The target is a PRC-barrel domain-containing protein from the Terrabacteria group: MAEVTVRDIMDATAYDRSEVEIGPVREVFLDDASGQPTFALIGRGLFNLRSALVPLRGSRLVEGKLILSVSAEAVASAPAWSVEDGLTEDQQQRIYEHFALTDIADGKEHATNA

The starting antibody Fv, with heavy (HC) and light (LC) chains each numbered sequentially: VH: EVQLQESGPSLVKPSQTLSLTCSVTGDSITSNHWSWIRKFPGNKLEYMGYILDDGSTNYHPSLKSRISITRDTSKNQYYLQLNSVTTEDTATYYCASTDDGVWGAGTTVTVSS VL: DIVLTQSPATLSVTPGDSVSLSCRASQSIRGFLHWYQQKSHESPRLLIKYASTLASGIPSRFSGSGSGTDFTLSINSVETEDFGMYFCQQALTPPITFGGGTKLEIK

Backbone model:
């Protein structure tokens, strides 16, 4: 069993739940209480000049591909958040609401289907 | 599907302002980031700067004092202005989409008296 | 600024040969390396994105590898339309920079 590290996520390219390419991981945010990676800043576009903040809940890492539980459309429409000072719990909740916690049936995370 | 075409003068005199237009088709200018890149004689490429989908700009530090990138969303065009040109600004100028890596065909500008 | 050093500067080959082009970064750019082809009087064409992902519409004879500082573009069985200039580009650390290019020419 290989444990997923922050470096493994940092070296990955993100894809949406249908494996549509989004972009490279620029930064990983850890939950203060658990120390687990919970959000990532994904570079968008070839020149890596825009970014989107996405939840890692339900994601899986396969051979350098970070497959997210969210759609590319949701990523493209995500609000721009300032992450210079980190993420507040209110911002984290708004991100979860935007992306798919409301879209994930019955509290089941996409990556837990195996 | 996104296509870019540069237009503007092929000859500019030293100390004048170089002004180029990039016409974009197949995508809205507000749904992408757009760049200007130039290639000098000898094939050296220089990234000049970009304009984001919200209209904000970022410029290469060596050009910051004399470059301006602007857009007109109603015409689906964006522009390069480079002030106080010298013969060292002779290059082929390209516009490019930064999200897709699609470049225009380029326009050659010679700076000569 | 991150310097990208491409080698060789010129590579002379016969159609059908297989070749490798090198791009070396002055500091780690992880996987944020793209490869372009540019033929005379044409716009640059994206070949490989993020070191190893083949761009849409690019023939499978092109491939890319590497991470960190050392990157390779490979062309398996060069065809006559492949002759031209090849550039690498990094997109991790501003400002965006390009390599000096490798000219692929017919022997």
């Amino acid at each position: 069993m290989a444990e997923v590290t922050v470096r493994d996520i940092m070296d990955a390219t993100a894809y949406d739940r249908s494996e549509v390419e989004i972009g490279p991981v620029r930064e990983v945010f850890l939950d203060d209480a658990s120390g687990q990676p919970t959000f990532a800043l994904i570079g968008r576009g070839l020149f890596n000049l825009r970014s989107a903040l996405v939840p890692l809940r339900g994601s899986r890492l396969v051979e350098g591909k970070l497959i997210l539980s969210v759609s590319a459309e949701a990523v493209a429409s995500a609000p721009a958040w300032s992450v210079e000072d980190g993420l507040t719990e209110d911002q984290q909740q708004r991100i979860y609401e935007h992306f798919a916690l409301t879209d994930i049936a019955d509290g089941k995370e996409h990556a837990t289907n195996a | 599907e996104v296509q870019l075409q540069e237009s503007g003068p092929s000859l500019v005199k030293p100390s004048q302002t170089l002004s180029l237009t990039c016409s974009v088709t197949g995508d809205s200018i507000t749904s992408n980031h757009w760049s200007w890149i130039r290639k000098f004689p000898g094939n050296k490429l220089e990234y000049m700067g970009y304009i984001l989908d919200d209209g904000s700009t970022n410029y290469h530090p060596s050009l910051k004092s004399r470059i301006s990138i602007t857009r007109d969303t109603s015409k689906n065009q964006y522009y390069l202005q480079l002030n106080s040109v010298t013969t060292e600004d002779t290059a082929t100028y390209y516009c490019a989409s930064t999200d897709d890596g699609v470049w225009g065909a380029g326009t050659t500008v010679t700076v000569s008296s | 600024d991150i310097v990208l050093t491409q080698s060789p500067a010129t590579l002379s080959v016969t159609p059908g040969d297989s070749v490798s082009l090198s791009c070396r970064a002055s500091q780690s750019i992880r996987g944020f390396l793209h490869w372009y082809q540019q033929k005379s009087h044409e716009s640059p064409r994206l070949l490989i994105k993020y070191a190893s992902t083949l761009a849409s519409g690019i023939p499978s004879r092109f491939s890319g590898s590497g991470s960190g500082t050392d990157f390779t573009l490979s062309i398996n069985s060069v065809e006559t339309e492949d002759f031209g200039m090849y550039f690498c580009q990094q997109a991790l650390t501003p400002p965006i920079t390009f390599g000096g290019g490798t000219k692929l020419e017919i022997k």

None of these binders has been made or tested; all structures and binding effects are predictions.

## Round 1

Does HC L52W/LC I96V give the target a stronger partner than the starting sequence?

Prediction: No, an equivalent one, so neither mutation is kept. HC Trp52 reaches target Arg50, whereas leucine only grazes target Leu49. The shorter LC Val96 holds target Phe47 but releases Leu49. Elsewhere, HC Asp54 gains a salt bridge while HC Thr98 and Asp99 lose backbone hydrogen bonds, so gains and losses may cancel.

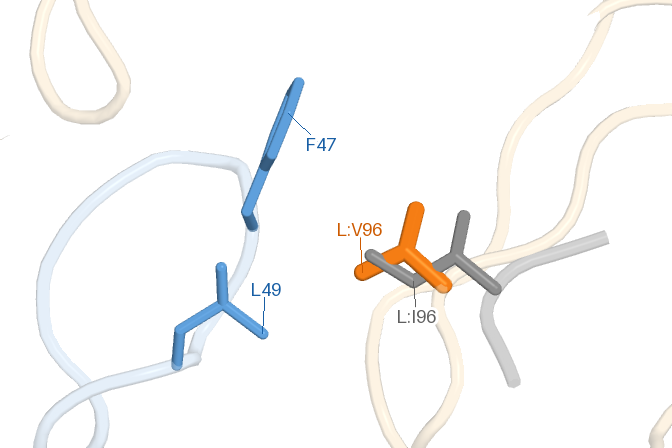
LC I96V near target Phe47 and Leu49, with the old side chain gray, the new one orange and target residues blue. Each close-up shows one of several predicted models, with close polar atoms joined by dashes; the text follows the consensus of the predictions, so the two can differ.

## Round 2

Should I expect HC Y50K to boost binding?

Prediction: No, expect a decline, and the parent sequence stays. In CDR-H2, Tyr50 rests against target Leu49. The variant has no reliable bound structure, but charged lysine is plausibly a poor substitute for an aromatic ring beside leucine.

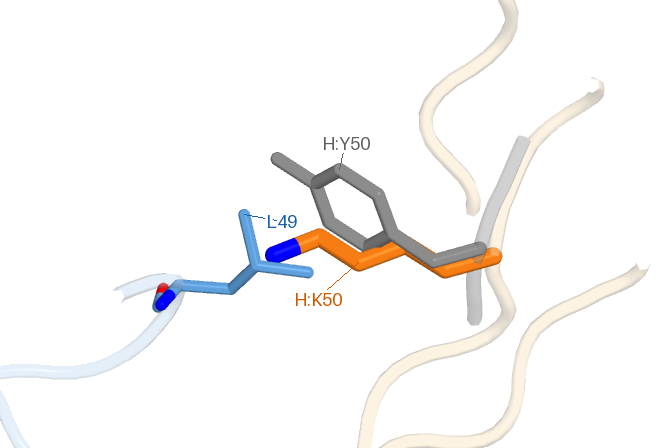
HC Y50K, overlaid on the parent pose near target Leu49.

## Round 3

What's HC S35Y/D53Q likely to do to binding?

Prediction: Likely nothing, and both are dropped. HC Tyr35 meets target Phe47 and Leu49, where serine only brushes Phe47, but HC Tyr47 loses its contact with that ring. Neutral HC Gln53 trades a salt bridge to target Arg50 for a hydrogen bond, perhaps offsetting the added packing.

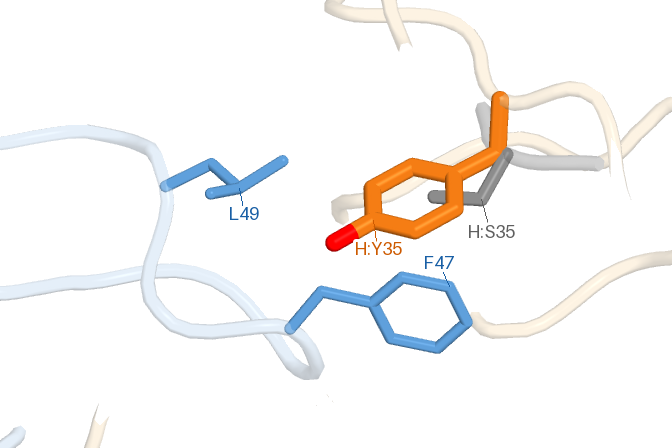
HC S35Y beside target Phe47 and Leu49.

## Round 4

If the LC L92V variant were made, would it lose grip on the target?

Prediction: No, its modelled grip stays the same, and leucine remains. Both side chains at this CDR-L3 position merely skim target Asn48, so shortening it probably costs little.

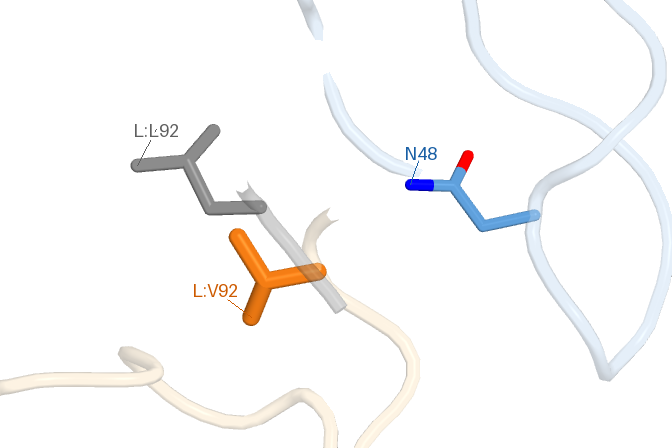
LC L92V beside target Asn48.

## Round 5

Could you check whether HC H33N/T98S makes a stronger partner than the parent sequence?

Prediction: Yes, a stronger one, and both mutations carry forward. HC Asn33 largely withdraws from target Leu49 and Arg50, which histidine presses against. HC Ser98 preserves threonine's backbone hydrogen bond to target Phe47 and its packing with Phe47 and Leu49.

HC Ser35 and Leu52 gain packing, although HC Asp99 loses its salt bridge to target Arg50. Smaller side chains may let the target settle better, but neither mutation can be credited alone.

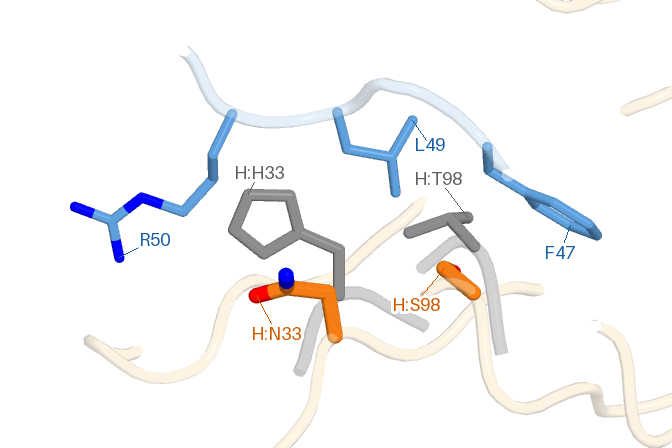
HC H33N/T98S with target Phe47, Leu49 and Arg50.

## Round 6

Is a boost in binding likely from HC D53L/D99M?

Prediction: No, expect a steep decline; the pair is discarded. In the parent sequence, HC Asp53 forms a salt bridge with target Arg50, while HC Asp99 touches target Gly45 and bonds backbone to backbone with Leu46. The variant cannot be placed reliably. Removing two negative charges near an arginine is a plausible cause.

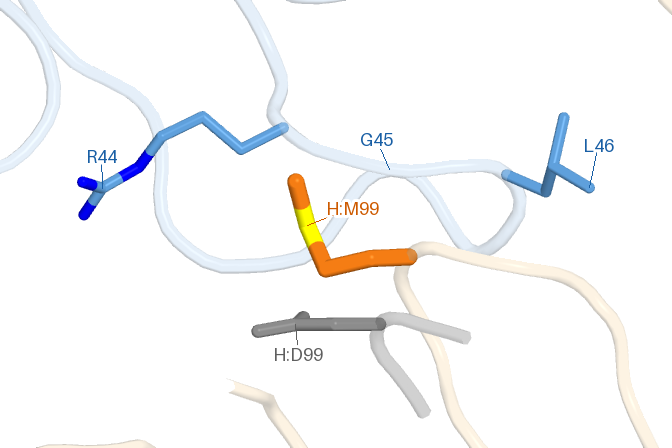
HC D99M with target Arg44, Gly45 and Leu46.

## Round 7

What is LC R30F/I96W likely to do to binding?

Prediction: Likely diminish it, so the parent sequence stands. LC Arg30 donates hydrogen bonds to the backbone of target Met10 and Val25; phenylalanine cannot, and finds no lasting contact. LC Trp96 adds target Leu49 to isoleucine's Phe47 contact, but HC Ser35 and Ile37 lose that ring. Either lost bonds or crowding could be responsible.

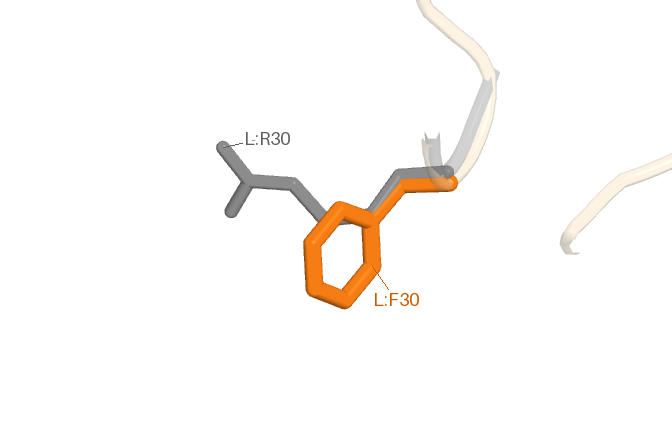
LC R30F, with the parent binder overlaid on the variant's pose.

## Round 8

Would an HC S98Y/LC K49G variant lose grip on the target?

Prediction: Yes, its computed grip loosens greatly, and neither mutation stays. HC Ser98 lies against target Phe47 and Leu49, and the framework residue LC Lys49 against target Leu46. No dependable pose emerges. Tyrosine may overfill a tight space, while glycine leaves no side chain to cover the leucine.

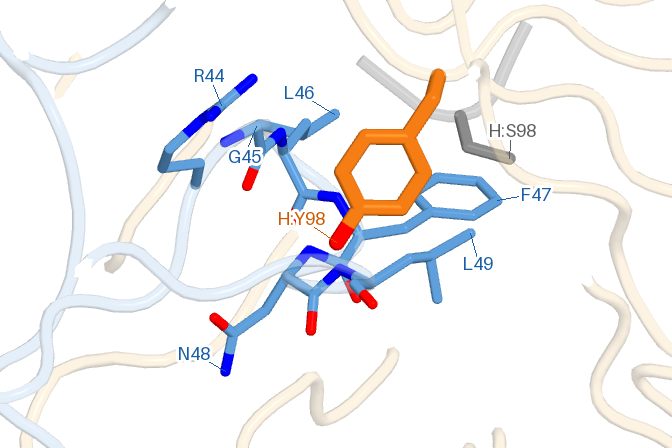
HC S98Y, overlaid on the parent pose beside target Arg44 through Leu49.

## Round 9

Does LC G31N/F32V offer the target a stronger partner than the parent sequence?

Prediction: Yes, a stronger partner, which becomes the parent sequence. In CDR-L1, Gly31 has no stable contact, whereas Asn31 hydrogen-bonds to target Thr13. LC Val32 maintains phenylalanine's contact with target Pro24. An amide suits a polar threonine, so the new bond may explain the gain, though the mutations are never tried separately.

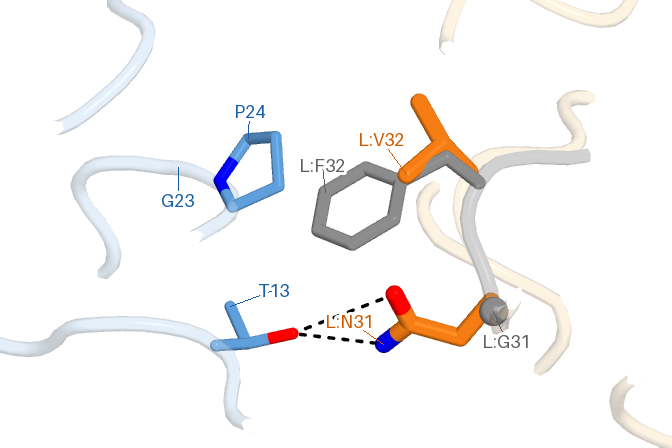
LC G31N/F32V with target Thr13, Gly23 and Pro24.

## Round 10

Should I expect HC Y50M/D100T to improve binding?

Prediction: No, expect a decline; both are set aside. HC Met50 contacts target Leu49 as tyrosine does, and HC position 100 hardly reaches target Leu46 either way. Nearby, HC Ser98 loses target Leu49 and takes over the Leu46 backbone bond from HC Asp99. These shifts do not clearly explain the result, although flexible methionine may support leucine less well than a ring.

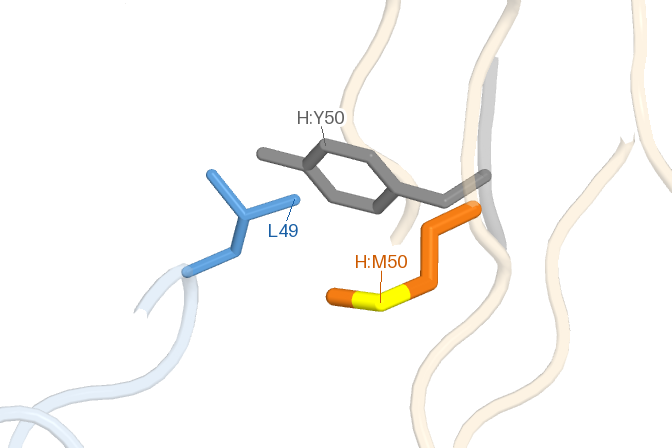
HC Y50M beside target Leu49.

## Round 11

How is LC A91Q likely to affect binding?

Prediction: It likely diminishes it sharply, so alanine stays. In CDR-L3, Ala91 nestles against target Phe47, and its backbone hydrogen-bonds to target Asn48. The variant's placement is uncertain, but a longer, polar glutamine probably cannot fit where a methyl group meets the ring.

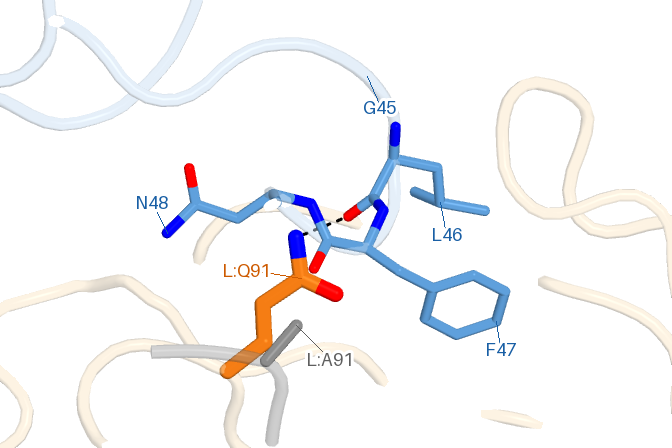
LC A91Q with target Gly45, Leu46, Phe47 and Asn48.

## Round 12

If HC D54G were made, would the antibody lose grip?

Prediction: No, its grip is expected to tighten, and the mutation is kept. In CDR-H2, Asp54 only grazes target Arg50, and glycine has no persistent contact. However, HC Asp99 regains its salt bridge to that arginine, and the HC Ser31 backbone bonds to it, while HC Leu52 lets go. The benefit seems indirect, perhaps through a more flexible loop or a repositioned arginine.

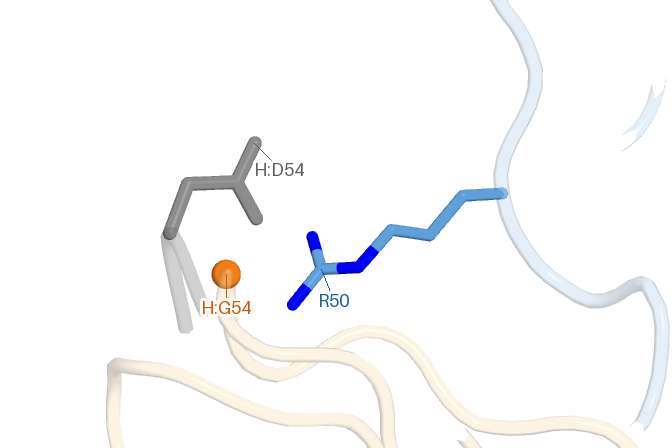
HC D54G near target Arg50.

## Round 13

Can you check whether LC Q89M yields a stronger partner than the parent sequence?

Prediction: No, an equivalent one, so glutamine is retained. Both CDR-L3 side chains lie against target Phe47. They are similar in length, suggesting that shape matters more than polarity here.

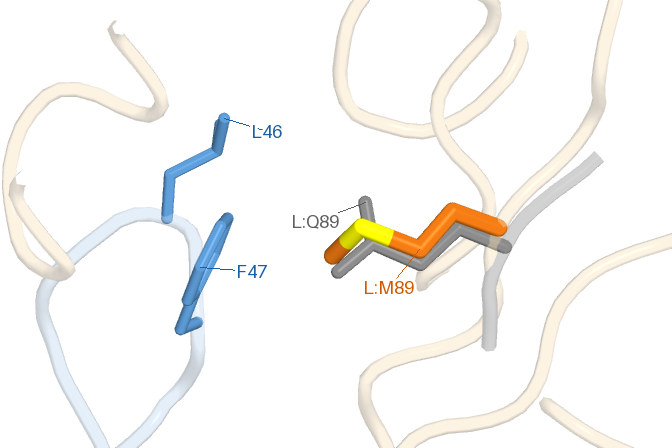
LC Q89M with target Leu46 and Phe47.

## Round 14

Should HC S98G be expected to boost binding?

Prediction: No, expect no change, and serine stays. Glycine gives up serine's packing with target Phe47 and Leu49 but keeps the backbone bond to Phe47 and adds one to Leu46. HC Leu52 also picks up target Leu49, so the exchanges may balance.

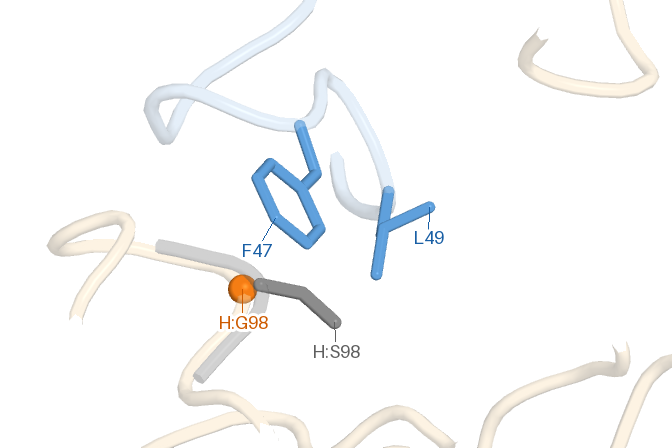
HC S98G beside target Phe47 and Leu49.

## Round 15

What's HC D99H/LC I96F likely to do to binding?

Prediction: Likely diminish it severely, leaving the parent sequence in place. HC Asp99 forms a salt bridge with target Arg50 and contacts Gly45 and Leu46, while LC Ile96 borders target Phe47. The variant gives no trustworthy complex. Histidine lacks the negative charge, and phenylalanine may crowd the target's ring; either could contribute.

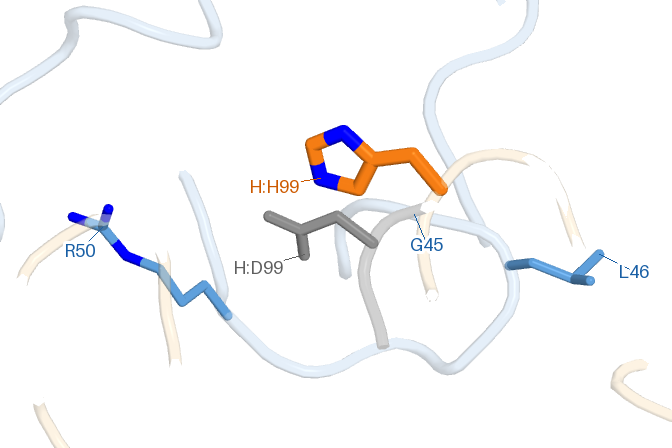
HC D99H with target Gly45, Leu46 and Arg50.

## What the predictions favor

The best design, predicted to bind far better than the start, carries HC H33N/D54G/T98S and LC G31N/F32V: VH: EVQLQESGPSLVKPSQTLSLTCSVTGDSITSNNWSWIRKFPGNKLEYMGYILDGGSTNYHPSLKSRISITRDTSKNQYYLQLNSVTTEDTATYYCASSDDGVWGAGTTVTVSS VL: DIVLTQSPATLSVTPGDSVSLSCRASQSIRNVLHWYQQKSHESPRLLIKYASTLASGIPSRFSGSGSGTDFTLSINSVETEDFGMYFCQQALTPPITFGGGTKLEIK

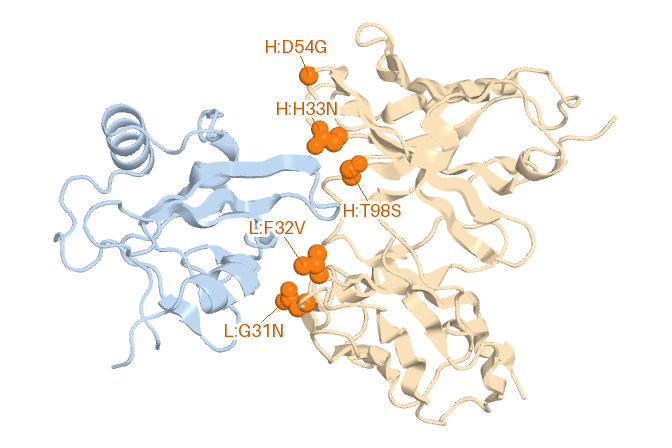
The final complex, with the target pale blue, the binder pale orange and mutated side chains as orange spheres.

The predictions favor a close fit around the target's Leu46 to Arg50 stretch. Target Phe47 sits in a pocket that includes HC Ser35, Ile37, Tyr47 and Ser98 and LC Gln89, Ala91 and Ile96, with small side chains preferred at HC 98 and LC 91. Aromatic HC Tyr50 supports target Leu49, while LC His34, Leu46 and Lys49 surround target Leu46.

Around this core, they favor acidic HC Asp53 and Asp99 facing target Arg50, glycine at HC 54, and hydrogen-bonding side chains in CDR-L1: Arg30 for the target's backbone and Asn31 for target Thr13 and Tyr15.

They argue against glutamine at LC 91 and lysine at HC 50. Less certainly, because the evidence comes from paired mutations, they also discourage bulk at HC 98 and replacing HC Asp99, LC Arg30 or LC Lys49.